# A two-helix minibinder against a DUF4439 protein

The starting design is a 64-residue minibinder that lays two helices against a largely helical patch of its target, a DUF4439 domain-containing protein from Nocardioides.

Target sequence: MPPRPALVTRRAVVGVTVLGTAGCSIGSLDPSSGDPTITPTTSPSDGAVPDPGGSGSADTDADTDAALVEQAALALSVAHRTAQTNARAHPPLAEALAPLVRLHRAHAGELGGLRPTSGRFAVGGEPVRRARRRVAVAEETLEQALVGLAVRADSGALARLLASMAASVAQHRSVL

Starting binder: MSELERRRLKPRFKAIYRAFEEFKEKYEDEKKKGKPGKKTEEKFKELKELYEEVKEYLEEFGLI

In silico complex, binder last:
Amino acid sequence: MPPRPALVTRRAVVGVTVLGTAGCSIGSLDPSSGDPTITPTTSPSDGAVPDPGGSGSADTDADTDAALVEQAALALSVAHRTAQTNARAHPPLAEALAPLVRLHRAHAGELGGLRPTSGRFAVGGEPVRRARRRVAVAEETLEQALVGLAVRADSGALARLLASMAASVAQHRSVL
Amino acid sequence: MSELERRRLKPRFKAIYRAFEEFKEKYEDEKKKGKPGKKTEEKFKELKELYEEVKEYLEEFGLI
């Protein structure tokens, strides 16, 4: 009998303290949203994170990884709001979306916490099946953004963390 | 392992596989041009370890 599911590969979800303990370096570089971070007006239906797709300029430094952390945290915050808002707007979705709300909050916590977001995260009066699809698209977009950020990250620890987050999102998305 | 658990493990592996393989292409291109830097080597190791952990788990259950 295998001892465990893949929980071991996911200890990063619960408490990856590698970045959290060293969070001072990232937290002290936290731009007050003054950079090209995705705007809070990013439509919840899109949830897209702005390029770049990873031309990998290895010479850019802590600022580049700090910017990737902000992009990841913002993408997670948008997805968190999208899942939360649609769970509240559509009670039949609440049980299915609650794990996503918790996951994105936990992941954002590993990156310094949820970031402010603005804009619409649900469409009023839409059918439940449309709302479910809207969340599913946002989750797919988040997964792909996290993969791309992992490929672009300069730090191996950051790349591993982001890839692990993408994997957790993919797993939760598969049962949405 | 149940069918539901199988359906959940493959997407996770696919995400990690994409991250590792996309970076591995960059890594191997850098090796052809010279020695990769220390950060690049450490990143390759981290992503490879993550990939291998999930791959070994899936192979243990006959999923790949």

Binder helix 1 runs along the target from Val175, past Gln171 and Ala167, to Val147 and Val151. Helix 2 meets the target's loop at Ala153 and Asp154 and continues past Arg160. All structures and binding effects described here are computed predictions, not measurements. Each trial makes substitutions in the working design, the best binder so far.

## Around target Arg160, Val151 and Asp154

Trial 1 is p.Glu46Trp + p.Leu50Trp + p.Glu53Asp. All three original residues contact target Arg160, the glutamates through salt bridges, and Glu46 also touches target Gly156. Predicted affinity falls sharply, and no reliable pose emerges. Two bulky indoles may crowd this surface, though the substitutions cannot be judged separately.

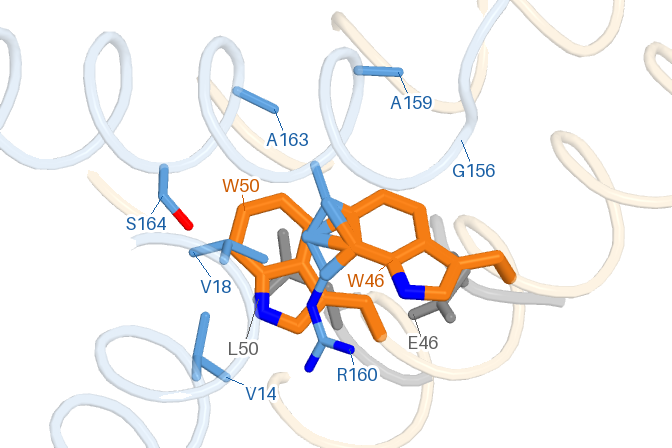
Substitutions p.Glu46Trp and p.Leu50Trp near target Gly156 and Arg160, with old side chains gray, new ones orange and target residues blue. The close-ups each come from a single predicted structure, whose polar contacts are dashed; the discussion ignores those that don't recur across predictions.

Trial 2 makes p.Arg7Ile + p.Ala19Trp. Binder Arg7 grazes target Ser174, while Ala19 lightly touches target Val147, Val151 and Ala163. There is a steep fall in predicted affinity, and the binder cannot be placed with confidence. Tryptophan may be too large for the alanine's space, but the loss of arginine could also contribute.

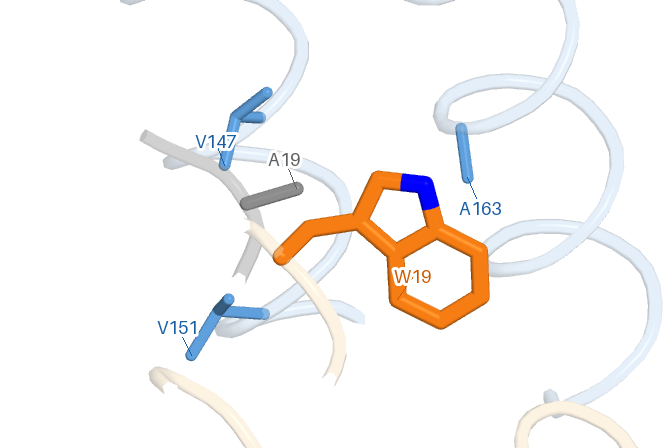
Substitution p.Ala19Trp with target Val147, Val151 and Ala163.

In trial 3, p.Lys39Ile replaces a lysine that forms a salt bridge with target Asp154. Predicted affinity falls a long way, leaving no dependable pose. Isoleucine cannot pair with a carboxylate, and its branched, nonpolar side chain probably suits this polar edge poorly.

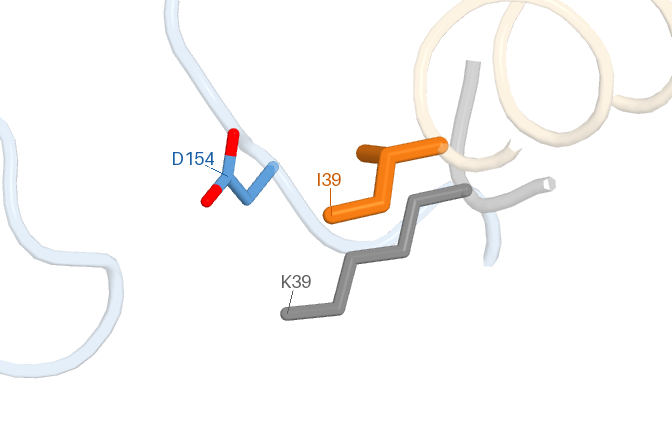
Substitution p.Lys39Ile beside target Asp154.

## The Ala167 face and the neighbouring loop

Trial 4, p.Arg12Phe, changes a residue lying against target Ala167 and Gln171. Predicted affinity rises, and the variant becomes the working design. The pose shifts: binder Phe12 keeps both contacts and adds target Ser168, while binder Ile16 reaches target Ala163. Small target side chains leave a shallow surface here, which a flat ring probably covers better than a flexible, charged arginine.

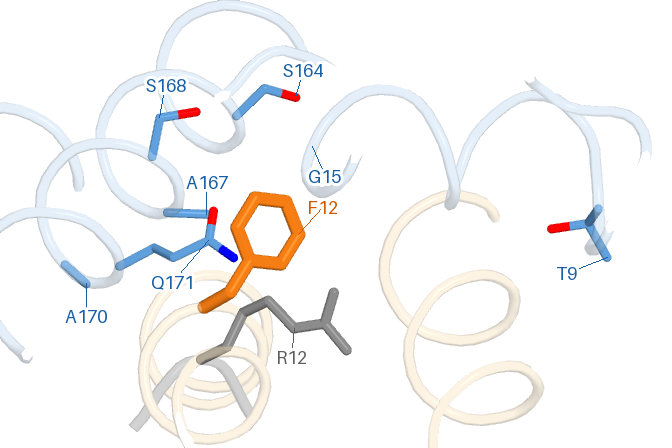
Substitution p.Arg12Phe with target Ala167, Ser168 and Gln171.

Trial 5 combines p.Arg18Thr + p.Lys43Arg. Binder Arg18 now forms a salt bridge with target Glu143 and touches target Val147. Binder Lys43 hydrogen-bonds to the backbone of target Ala150, Val151 and Ala153, and rests against target Gly156 and Ala159. Predicted affinity falls heavily, with no trustworthy pose. A compact lysine ammonium group suits the converging carbonyls at a helix end, where arginine's broad guanidinium may not fit. The lost salt bridge is another possible cause.

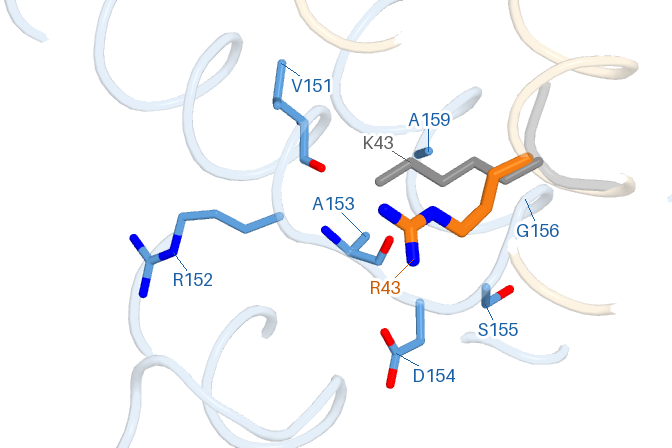
Substitution p.Lys43Arg, overlaid on the earlier pose, with target Val151, Ala153, Gly156 and Ala159.

Trial 6 is p.Leu47Trp + p.Tyr57Phe. Binder Leu47 sits against target Ala159, and Tyr57 has no lasting target contact. The fall in predicted affinity is large, and the pose is uncertain. Crowding by tryptophan seems likelier than harm from a missing hydroxyl, though neither is tested alone.

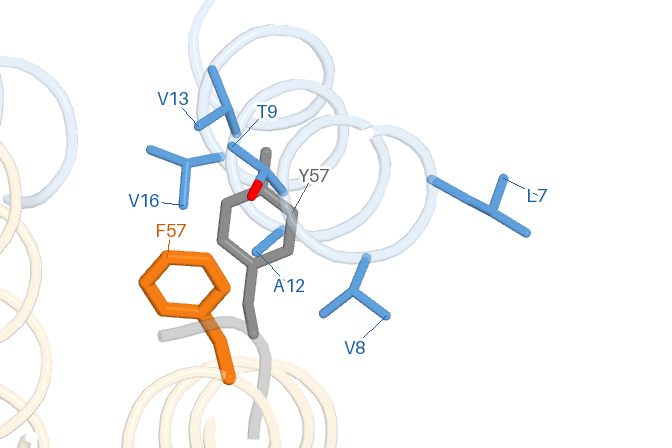
Substitution p.Tyr57Phe with target Val8, Ala12, Val13 and Val16.

## Helix 1 from target Val175 to Glu143

Trial 7 introduces p.Arg8Met + p.Pro11Ser. Binder Arg8 lies on target Gln171 and Val175, and Pro11 on target Ala170 and Ser174. Predicted affinity rises, so both are carried forward. In a shifted pose, Met8 keeps the arginine's contacts and adds target Val8, while Ser11 only brushes the target. Binder Leu4 gains target Val175, and binder Glu22 leaves target Val151. Methionine may suit the nonpolar surroundings, and removing proline may steady the helix; either could explain the gain.

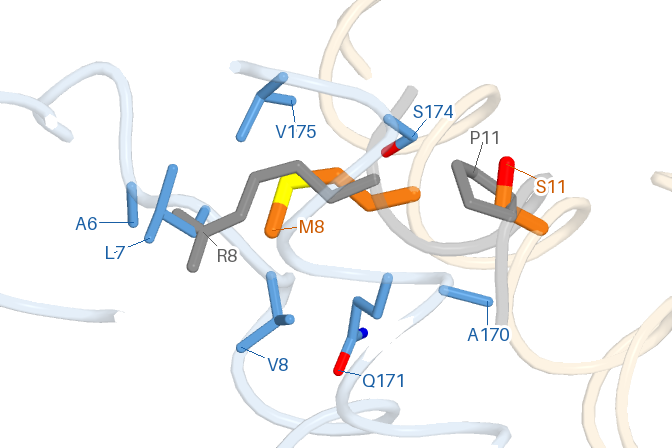
Substitutions p.Arg8Met and p.Pro11Ser with target Val8, Ala170, Gln171, Ser174 and Val175.

Trial 8, p.Leu4Arg + p.Ala15Thr, alters residues touching target Val175 and Ala167, respectively. This pair raises predicted affinity and joins the working design. The pose moves again, with Arg4 still on target Val175 and binder Arg18 leaving target Val147. Thr15 hydrogen-bonds to target Glu143 and contacts target Ala166 and Ala167. Its hydroxyl and methyl plausibly suit this mixed polar and nonpolar site, although its effect is not isolated.

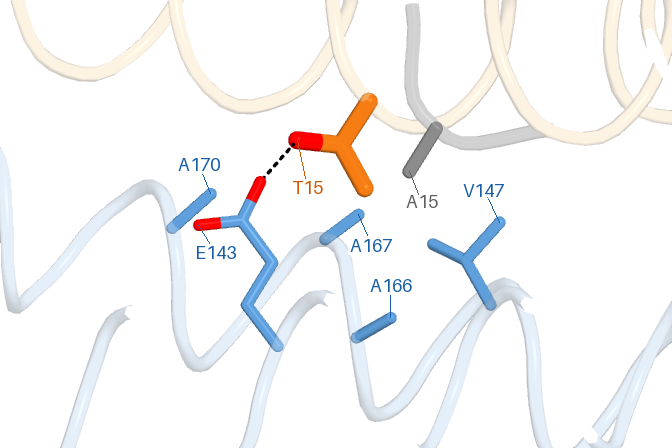
Substitution p.Ala15Thr with target Glu143, Ala166 and Ala167.

Trial 9 makes p.Met8Leu + p.Glu46Gln. Binder Met8 touches target Gln171 and Val175, while Glu46 touches target Gly156 and pairs with Arg160. Predicted affinity falls. Leu8 keeps the same partners, Gln46 trades the salt bridge for a hydrogen bond involving backbone, and binder Lys39 regains its salt bridge to target Asp154. Leucine's branching or the lost charge could be responsible.

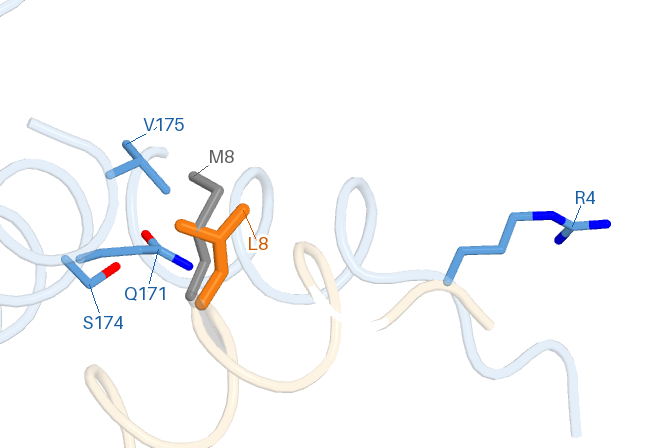
Substitution p.Met8Leu with target Gln171, Ser174 and Val175.

In trial 10, p.Phe12Tyr + p.Ile16Leu changes the ring on target Ala167, Ser168 and Gln171 and its neighbour on target Ala163 and Ala167. The result is a fall in predicted affinity. Yet those contacts persist, Tyr12 adds target Val18, binder Thr15 reaches target Ala170, and binder Lys39 pairs with target Asp154. The contacts do not explain the loss.

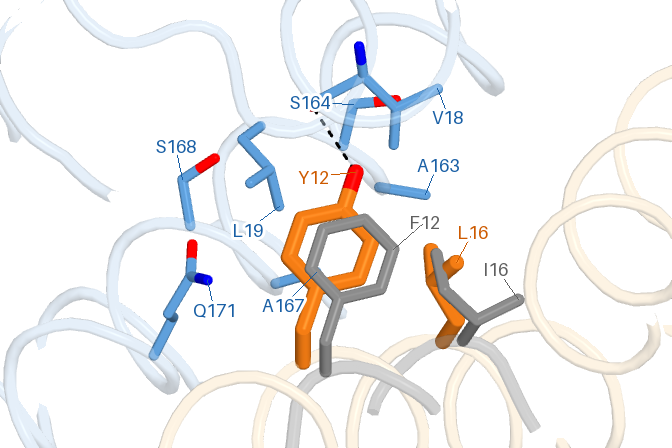
Substitutions p.Phe12Tyr and p.Ile16Leu with target Val18, Ala163, Ala167, Ser168 and Gln171.

Trial 11 is p.Arg4Asp + p.Tyr57Ile + p.Leu58Trp. Of the original residues, only Arg4 steadily touches the target, at Val175. Predicted affinity falls with this combination. Asp4 keeps that contact, Ile57 finds target Val14, and Trp58 finds no stable partner. Binder Ser11 gains target Ala170, while binder Thr15 loses its packing against target Glu143. That loss may matter, but no single substitution can be blamed.

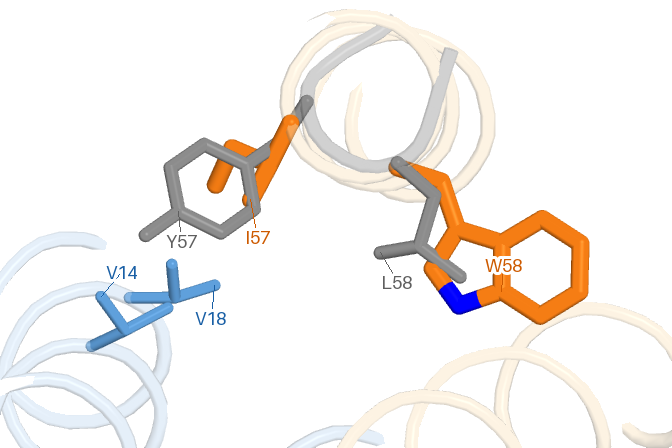
Substitutions p.Tyr57Ile and p.Leu58Trp with target Val14 and Val18, the old binder overlaid on the new pose.

## Helix 2 beside target Arg160 and Asp154

Trial 12, p.Glu53Gly, removes a side chain that forms a salt bridge with target Arg160. Predicted affinity holds about level, and the working design stays as it is. The pose shifts, and Gly53 makes no steady contact. The bridge appears dispensable, perhaps because water competes for exposed charges.

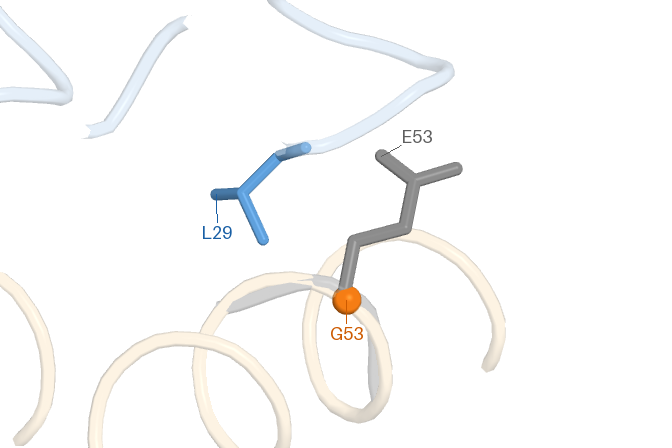
Substitution p.Glu53Gly with target Leu29, the old binder overlaid on the new pose.

Trial 13 pairs p.Glu46Leu + p.Leu50Ala. Both original residues contact target Arg160, and Glu46 also touches target Gly156. Predicted affinity barely moves, so neither is kept. In the shifted pose, Leu46 stays on Gly156 without a salt bridge, and Ala50 still meets Arg160. Binder Leu47 gains target Arg160 and binder Thr15 gains target Ala170, while binder Lys43 packs less against target Ala153. Repacking may offset the lost charge, which suggests that losing this bridge need not explain trial 9.

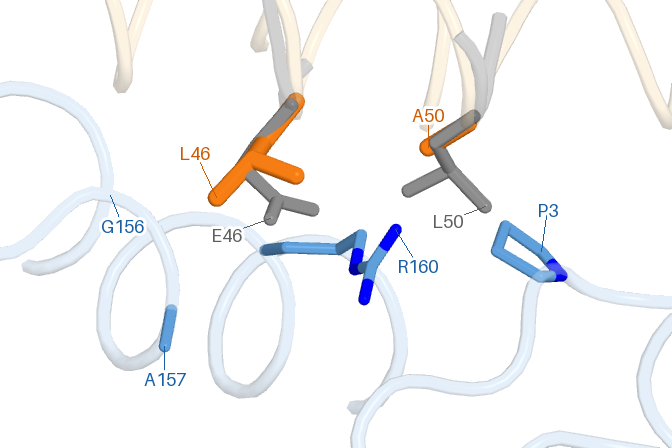
Substitutions p.Glu46Leu and p.Leu50Ala with target Gly156, Ala157 and Arg160, the old binder overlaid on the new pose.

In trial 14, p.Lys39Ser replaces a lysine that now only grazes target Asp154. Predicted affinity falls. Ser39 hydrogen-bonds to Asp154, but binder Lys26 loses target Val151. Since isoleucine also fared badly, a long, positive side chain seems preferred here, even without a persistent salt bridge.

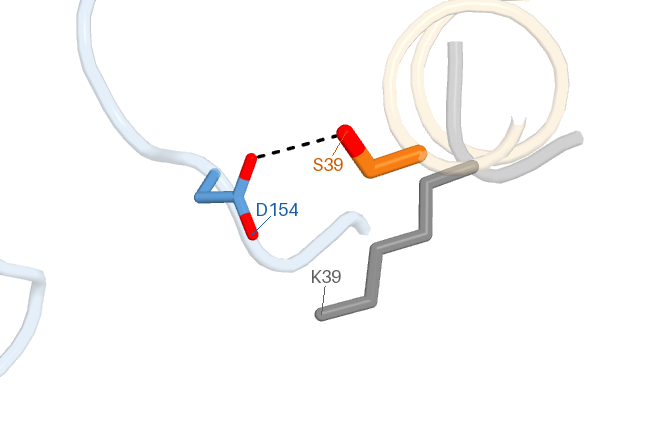
Substitution p.Lys39Ser beside target Asp154.

## The ends of the interface and the binder's other surfaces

Trial 15 makes p.Arg4Lys at the contact with target Val175. Predicted affinity is essentially unchanged, and arginine stays. Lys4 keeps the contact, probably through a similar aliphatic stem, and binder Lys39 again pairs with target Asp154.

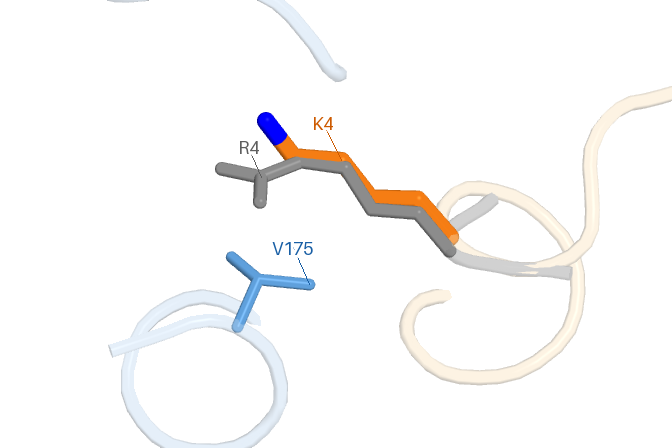
Substitution p.Arg4Lys with target Val175, the old binder overlaid on the new pose.

Trial 16 is p.Arg4Gln + p.Arg7Val + p.Glu53Lys. The original residues, in order, touch target Val175, hydrogen-bond to the backbone of target Ser174, and pair with target Arg160. Predicted affinity stays about the same, and the set is not adopted. Gln4 keeps its contact, Val7 only brushes Ser174, and Lys53 brings a like charge near Arg160. As the pose shifts, binder Met8 gains target Val13, and binder Leu9 and Phe12 gain target Val16. Either this packing compensates, or the lost polar contacts contribute little.

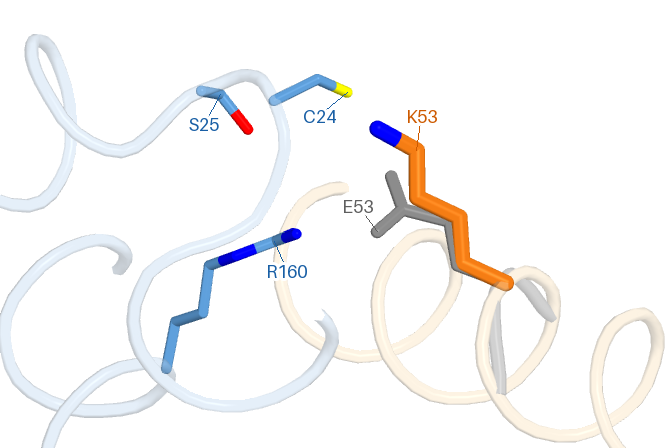
Substitution p.Glu53Lys with target Cys24, Ser25 and Arg160, the old binder overlaid on the new pose.

Trial 17, p.Met8Val + p.Lys43Leu, changes the methionine on target Gln171 and Val175 and the lysine bonded to the backbone of target Ala150, Val151 and Ala153. Predicted affinity falls steeply, and no convincing pose remains. Leucine's side chain cannot donate those hydrogen bonds, and valine is shorter than methionine and less suited to helices. Together with trial 5, this points toward Lys43, although it is never changed alone.

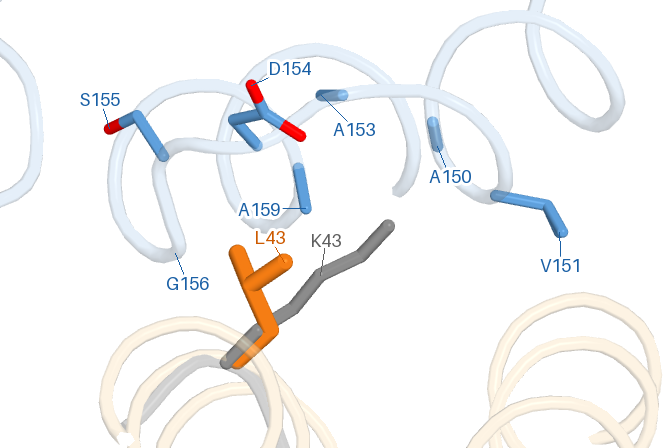
Substitution p.Lys43Leu, overlaid on the earlier pose, with target Ala150, Val151, Ala153 and Gly156.

Trial 18 makes p.Glu30Lys + p.Thr40Leu + p.Phe61Leu, at positions without steady target contacts. Predicted affinity rises, and all three are kept. The new residues make no steady contacts either, so the interface offers no explanation. An effect on the binder's own fold is possible.

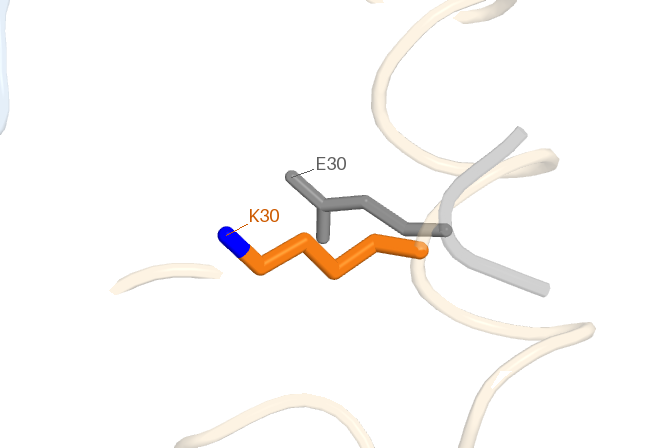
Substitution p.Glu30Lys, with no target residue close enough to be drawn.

## What this surface asks of a binder

The best design is that of trial 18, which carries the substitutions from trials 4, 7, 8 and 18. Its predicted affinity is far above that of the start, and its interface is modelled with confidence.

Final binder: MSERERRMLKSFFKTIYRAFEEFKEKYEDKKKKGKPGKKLEEKFKELKELYEEVKEYLEELGLI

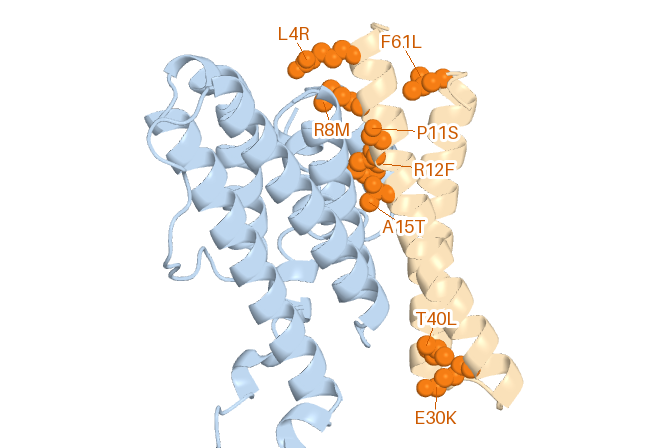
The final complex, with the target pale blue, the binder pale orange and side chains that differ from the start as orange spheres.

On binder helix 1, the predictions favor phenylalanine at position 12, covering target Ala167, Ser168 and Gln171. This is the only gain traced to a single substitution. With less certainty, they favor flexible, nonpolar Met8 against target Val175, Ile16 over target Ala163 and Ala167, and small, polar Thr15 beside target Glu143.

On helix 2, they favor Lys43 donating hydrogen bonds to the target backbone at Ala150, Val151 and Ala153, Lys39 near target Asp154, and a leucine-sized residue at position 47 against target Ala159. The salt bridges to target Arg160 each appear replaceable, and binder position 4 accepts several long polar side chains.

The predictions argue against replacing binder Lys39 or Lys43, and against tryptophan at binder positions 19, 46, 47 and 50, although those tryptophans appear only alongside other substitutions. Overall, they favor close coverage of the target's alanine-rich face, with polar groups placed to meet its exposed backbone and acidic edges.